# Side-chain swaps in a minibinder against CsoR

A helical surface that mixes oily and charged side chains poses a chemical problem: a binder must cover the nonpolar groups without stripping water from charges that it cannot pair. The bacterial copper-sensing transcriptional repressor CsoR presents such a site.

Target sequence: MKKDIKKSAKRRLSIAGGQIRGIEEMVDQEKYCVDIITQIEAVREALAGVGSLILRNHLETHVAHDIRHGHEKRATEEILKVYRLAQK

Starting 80-residue minibinder: SAAERELRRAKREALRQARRLIDIMSRIEARSGGAKGERARRFRGYLEEIKRIVERDRNVRALRVMATIFSTLADDFPDD

Here is the predicted structure of the unmutated complex.
């Protein structure tokens, strides 16, 4: 994983952790369920963004390398693995 | 409906990026002899098969992920 991507992913995950702790506080305070659910959806979106960042890095480093260096079948299997995960 | 339009957009983009990557591999195959050309040909074949699966998929999230995969790989092989 590239250093700048690792740093960015960790920072985004740290922010999401704070958001989750905030949601826990909203539950404790018995806030409206719609407000709590809205914040949960915001965290889900933030985590999806981190997943996309990690995926792009994996494609650019490992998968592209495998295609160039005689491991195109393995690269294809990795692509299909990600595709199957997205279909769940 | 909005859901049907979203599906059409997601599929159109995924297929556009698949064709782009397939065309790149075809150009590498045409330009290169030996092992490099053969690797490009084999990967193009795999991409054609994946493209046929994408053509029938109705899962918008999966189609968007596939568009990302194809575009990211295509960007890594610009006009070789």
């Amino acid at each position: 994983m590239k250093k700048d991507i690792k740093k960015s992913a960790k920072r985004r995950l740290s922010i999401a952790g704070g958001q989750i702790r905030g949601i826990e506080e909203m539950v404790d305070q018995e806030k409206y369920c719609v407000d709590i659910i809205t914040q949960i959806e915001a965290v889900r979106e933030a985590l999806a963004g981190v997943g996309s960042l990690i995926l792009r890095n994996h494609l650019e480093t490992h998968v592209a390398h495998d295609i160039r260096h005689g491991h195109e079948k393995r690269a294809t299997e990795e692509i299909l693995k990600v595709y199957r995960l997205a279909q769940k | 409906s909005a859901a049907e339009r979203e599906l059409r957009r997601a599929k159109r983009e995924a297929l556009r990026q698949a064709r782009r990557l397939i065309d790149i591999m075809s150009r590498i195959e045409a330009r290169s002899g030996g092992a490099k050309g053969e690797r490009a040909r084999r990967f193009r074949g795999y991409l054609e098969e994946i493209k046929r699966i994408v053509e029938r998929d109705r899962n918008v999230r999966a189609l968007r992920v596939m568009a990302t995969i194809f575009s990211t790989l295509a960007d890594d092989f610009p006009d070789d």

The binder met CsoR through its second and third helices and the loop between them. Every structure and outcome here was computed, and none was measured. Each trial was made on, and compared with, the current lead, initially the starting design. Swaps always refer to the binder and were discarded unless described as kept.

## Trial 1: R61A+F77M

In binder helix 3, R61 hydrogen-bonded to the backbone of target A86, while F77 lay against target I67 and R68. Replacing both was predicted to be harmful. Alanine scarcely reached A86, and methionine touched target A64 and I67 but not R68. Either the lost hydrogen bond or the lost ring could have been responsible.

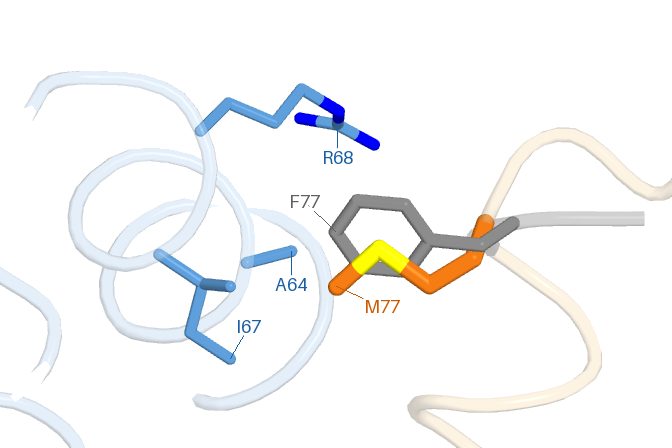
F77M beside target A64, I67 and R68, with the old side chain gray, the new one orange and target residues blue. Each close-up shows one of several predicted models, with close polar atoms joined by dashes; the discussion ignores those that don't recur across predictions.

## Trial 2: N59S

The binder's loop residue N59 hydrogen-bonded to the backbone of target Q87. Serine here was predicted to be very harmful. No reliable binding arrangement emerged, suggesting that the shorter side chain could not maintain an important anchor.

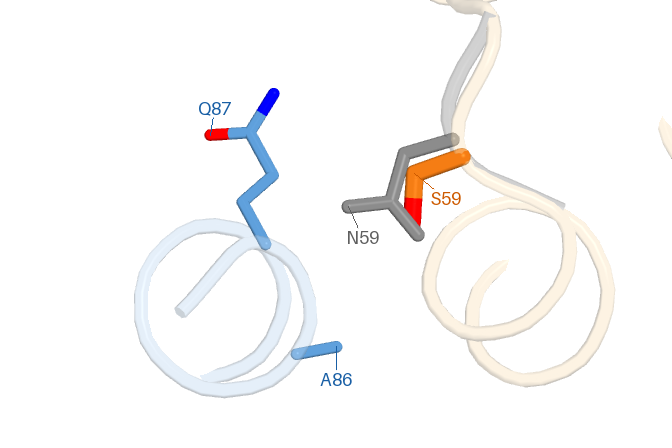
N59S beside target A86 and Q87.

## Trial 3: A62L+F77H

Binder A62 nestled against target Y83, A86 and Q87, and F77 met target I67 and R68. The prediction for this pair was strongly harmful, and the binder could not be placed with confidence. Leucine may have crowded a tight space, or the more polar histidine may have suited I67 poorly.

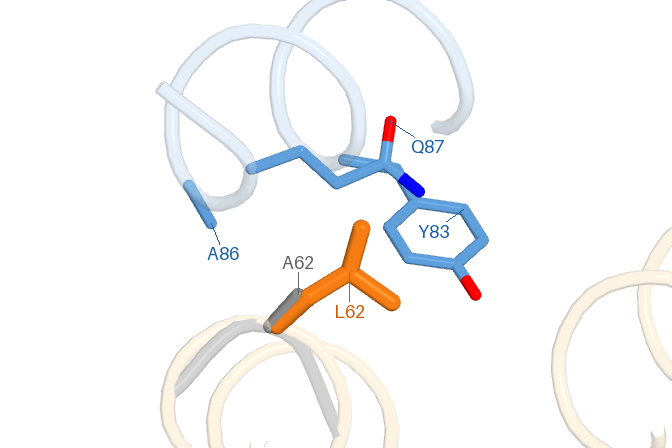
A62L laid onto the earlier design's pose, near target Y83, A86 and Q87.

## Trial 4: R61M+A62L

These neighbors at the start of binder helix 3 both touched target A86, with R61 bonding to its backbone. Swapping them was predicted to be very harmful, and the complex became uncertain. The recurrence of A62L pointed to crowding, although leucine was never tested alone.

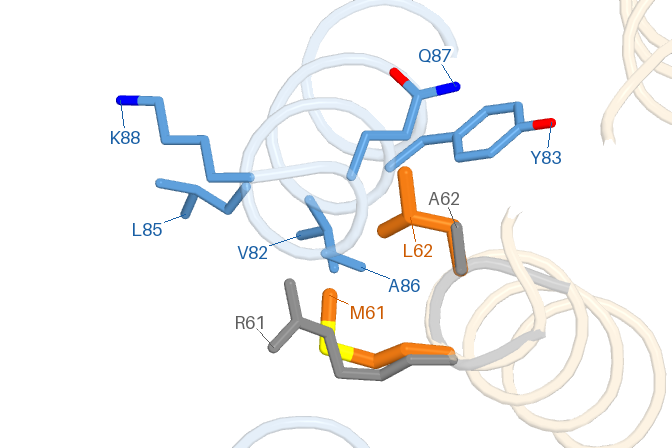
R61M+A62L laid onto the earlier design's pose, near target Y83, A86, Q87 and K88.

## Trial 5: R61N+V65N

Binder V65, a helical turn beyond R61, also rested on target A86. Two asparagines were predicted to be severely harmful and left no dependable model of the complex. Position 61 may have lost its reach, or a polar amide at 65 may have spoiled a nonpolar contact.

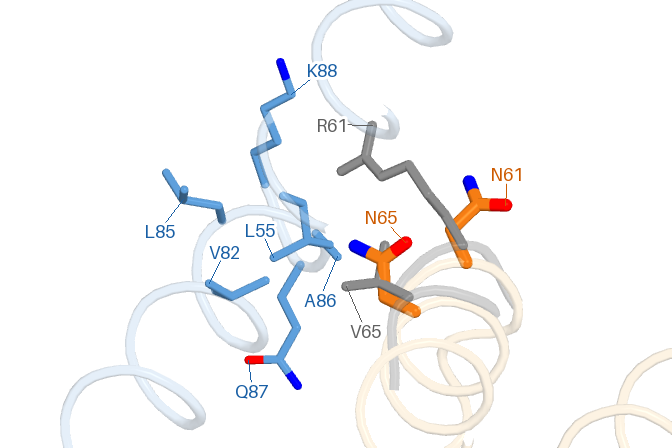
R61N+V65N near target V82, L85 and A86.

## Trial 6: I53V

In binder helix 2, I53 leaned on target Y83. Shortening it by one carbon was predicted to be harmful. Valine still touched Y83, so the contacts offered no clear explanation, though it may have covered less of the ring.

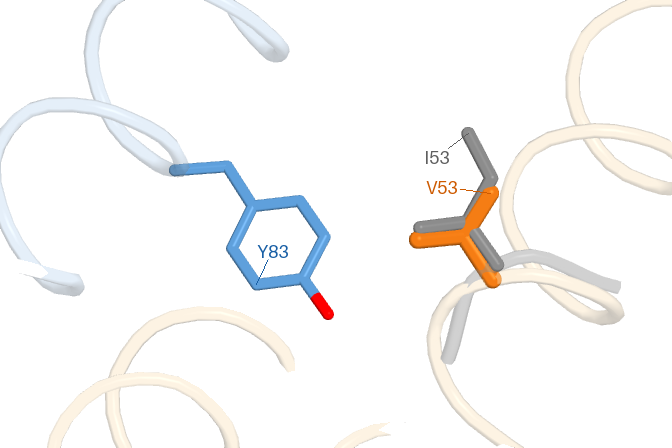
I53V beside target Y83.

## Trial 7: R39E

R39, in binder helix 2, hydrogen-bonded to the backbone of target R68 and touched target R68, G70 and E72. Reversing its charge was predicted to be harmless, with no real gain. Glutamate retained only the G70 and E72 contacts, implying that the hydrogen bond was dispensable. The current lead retained arginine.

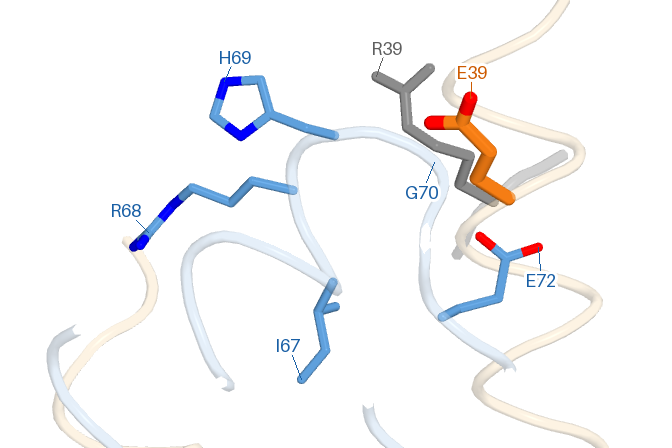
R39E near target R68, G70 and E72.

## Trial 8: R39N+L73N

Binder R39 bonded to the backbone of target R68, while L73 in helix 3 sat among target L59, V63, A64 and I67. This combination was predicted to be very harmful, with no trustworthy placement of the binder. Since position 39 had tolerated glutamate, the likelier cause was an amide facing that hydrophobic patch.

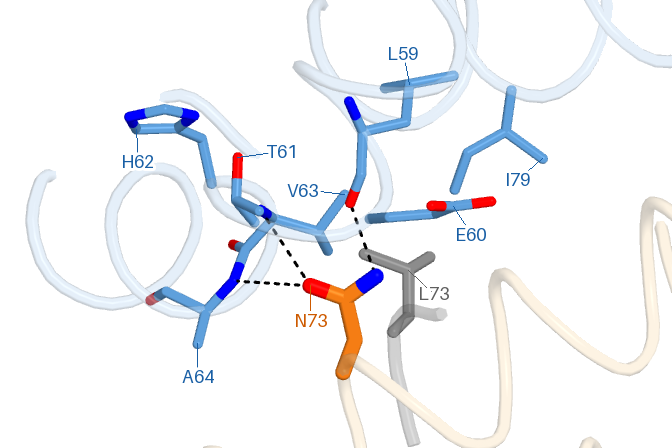
L73N among target L59, V63, A64 and I79.

## Trial 9: F43R+R61F

F43 in binder helix 2 contacted target I67, E72 and I79, and R61 bonded to target A86. Exchanging their residue types was predicted to be highly harmful, and the binding geometry was unresolved. A charge beside nonpolar residues and the loss of a hydrogen-bond donor were both plausible costs.

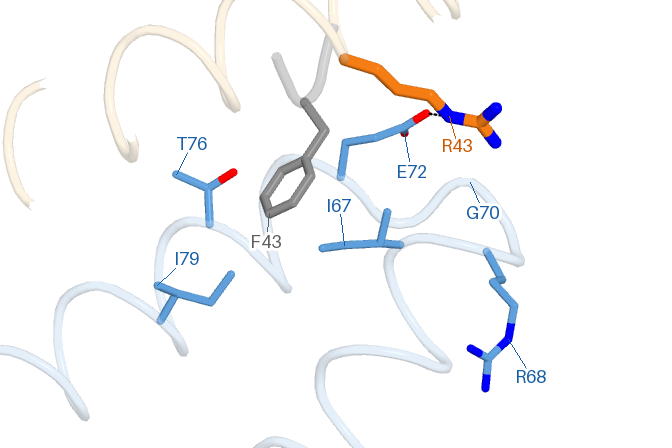
F43R near target I67, E72 and I79.

## Trial 10: R39F+I50V

Along binder helix 2, R39 touched target R68, G70 and E72, and I50 touched target L80. Together these swaps were predicted to be very harmful. Phenylalanine still met R68 and G70 but lacked the hydrogen bond and E72 contact. Valine still reached L80, while binder F43 lost target I79. The helix may have sat less snugly, though neither swap could be singled out.

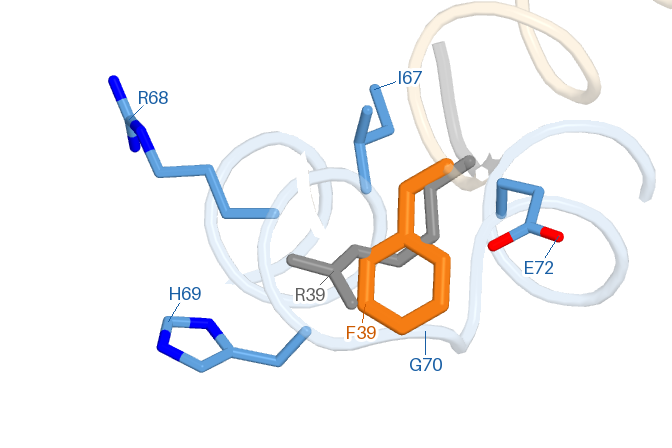
R39F near target R68, G70 and E72.

## Trial 11: D76Q

D76 in binder helix 3 touched target A64 and made both a salt bridge and a backbone hydrogen bond with target R68. Glutamine was predicted to be helpful and was kept. It gave up the salt bridge, preserved the other two contacts and reached target E60, while binder L73 lost A64. A neutral amide probably sat more comfortably near the acidic E60.

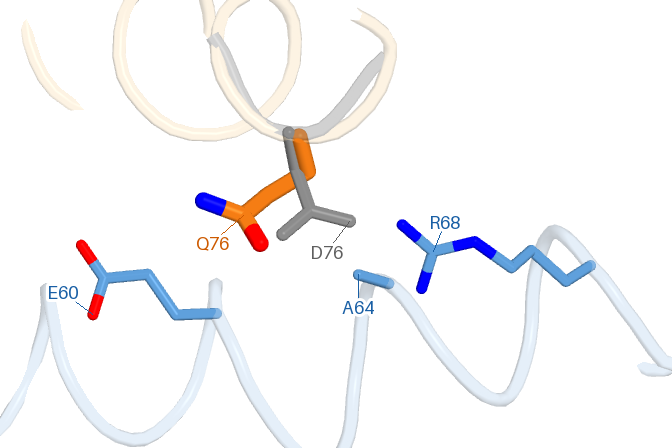
D76Q beside target E60, A64 and R68.

## Trial 12: R39L+A62E

In the current lead, R39 bonded to target R68, and A62 lay against target Y83, A86 and Q87. The pair of swaps was predicted to be severely harmful, yielding no convincing complex. Glutamate may have brought too much bulk and charge to position 62, although R39L could have contributed.

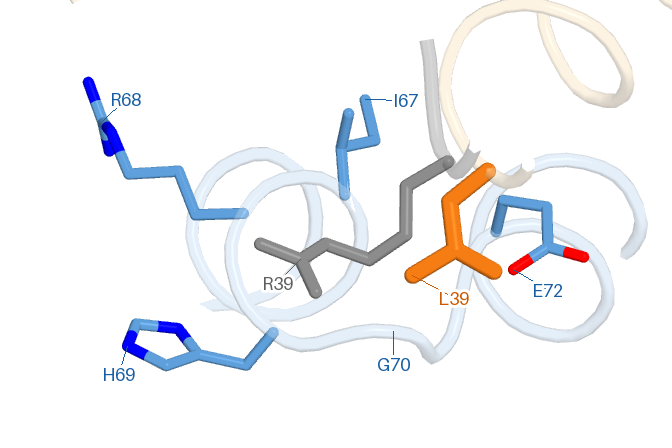
R39L near target R68, G70 and E72.

## Trial 13: L73Y+Q76N

Binder L73 now contacted target L59, V63, I67 and I79, while Q76 met target E60, A64 and R68. Changing both was predicted to be very harmful and left the binder's position in doubt. Tyrosine may have been too large for the hydrophobic patch, or asparagine too short to reach E60.

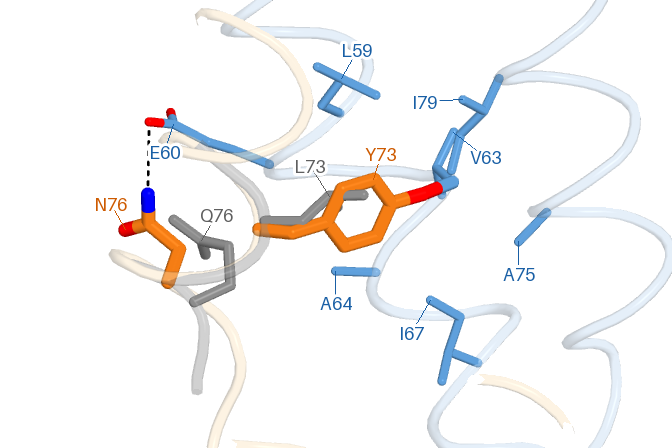
L73Y+Q76N near target L59, E60, V63 and I67.

## Trial 14: D57S+T68F

The binder's loop residue D57 hydrogen-bonded to target Y83 and Q87, and T68 in helix 3 touched target R56. These swaps were predicted to be helpful, and both were kept. Phenylalanine spread across target L55, R56 and L59, whereas serine only grazed Y83. Binder M66 gained target I79, while binder I50 and V54 lost target L80 and Y83, respectively. Added nonpolar coverage plausibly outweighed the losses, but neither swap was tested separately.

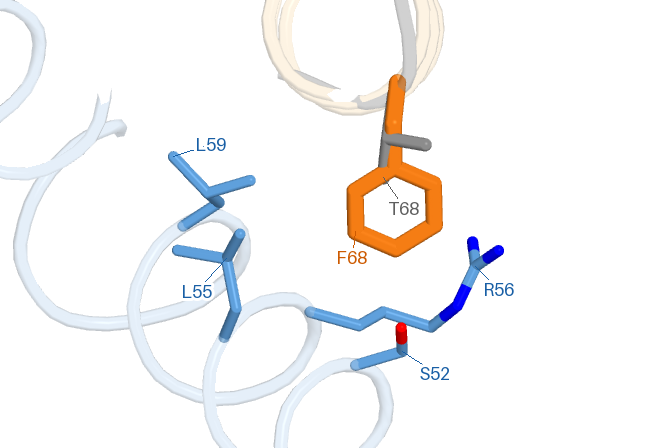
T68F beside target S52, L55, R56 and L59.

## Trial 15: Y46R+P78A

Y46 in binder helix 2 lay against target E72, K73 and T76, whereas P78 in helix 3 had no consistent target contact. The prediction was that the pair was helpful, so both were kept. Arginine touched K73 and T76, and alanine stayed off the interface. Binder F77 gained target A64, and binder D80 formed a salt bridge with target R68. Removing proline may have steadied the helix end, or arginine may have complemented the nearby acidic E72.

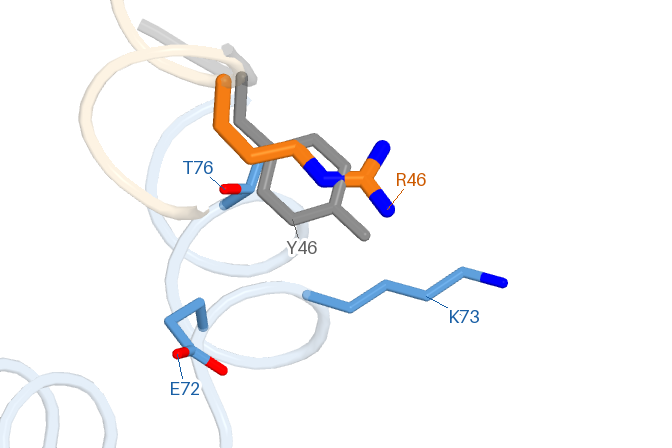
Y46R beside target E72, K73 and T76.

## Trial 16: R42Y+F77D

R42 in binder helix 2 formed a salt bridge with target E72, and F77 covered target A64, I67 and R68. Their replacement was predicted to be strongly harmful. Tyrosine touched target E72 and K73 without pairing charges, and aspartate made only a salt bridge with R68. Several other contacts shifted. The new ion pair apparently could not make up for losing both the old one and the aromatic packing.

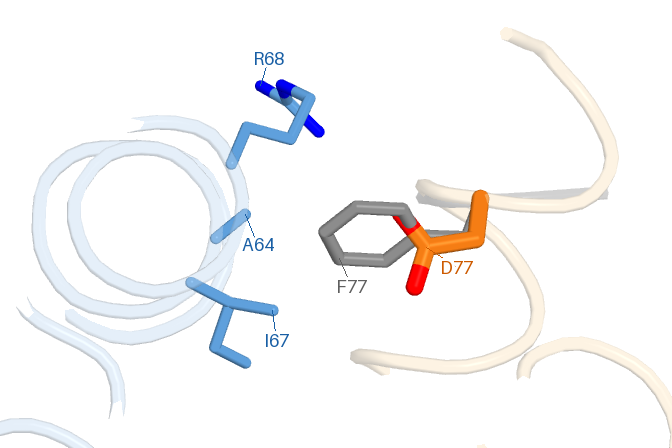
F77D beside target A64, I67 and R68.

## Trial 17: S57F+M66Y

In the current lead, loop residue S57 hydrogen-bonded to target Y83, and M66 in helix 3 touched target I79 and Y83. Introducing two rings was predicted to be very harmful. Both contacted Y83, and tyrosine added hydrogen bonds to I79 and Y83. However, binder I53, N59 and A62 lost their respective contacts with target Y83, Q87 and A86, suggesting that the extra bulk displaced the loop region.

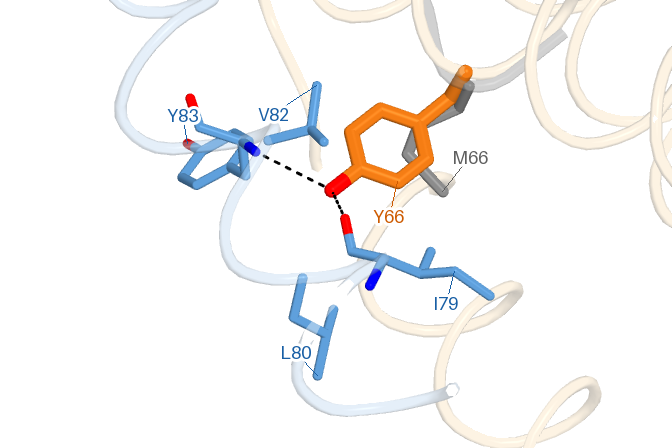
M66Y near target I79, L80, V82 and Y83.

## The design with Y46R+D57S+T68F+D76Q+P78A

The best design came from trial 15. It was predicted to be far better than the start, with a confidently modelled interface.

Final sequence: SAAERELRRAKREALRQARRLIDIMSRIEARSGGAKGERARRFRGRLEEIKRIVERSRNVRALRVMAFIFSTLADQFADD

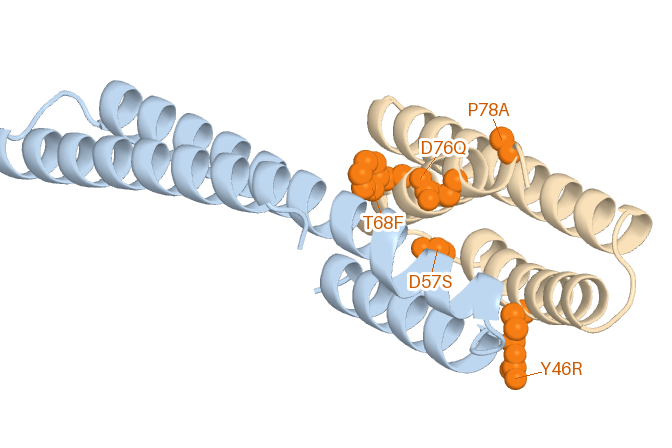
The final complex, with the target pale blue, the binder pale orange and side chains that differ from the start as orange spheres.

## What CsoR wants from a binder

The predictions favored a nonpolar center, with binder F43, M66, I69, L73 and F77 covering target L59, V63, I67 and I79, extended by F68 toward target L55. Around target Y83, A86 and Q87, they favored the binder's isoleucine at 53, asparagine at 59 and, less directly, a small residue at 62. At the rim, they favored neutral glutamine at binder position 76, near target E60, and the best design paired its R42 and D80 with target E72 and R68.

The predictions argued against shortening binder I53 or N59. Paired swaps, whose effects could not be separated, also cautioned against polar or charged residues at binder positions 43, 65, 73 and 77, against replacing R61, and against added bulk at 57, 62 and 66.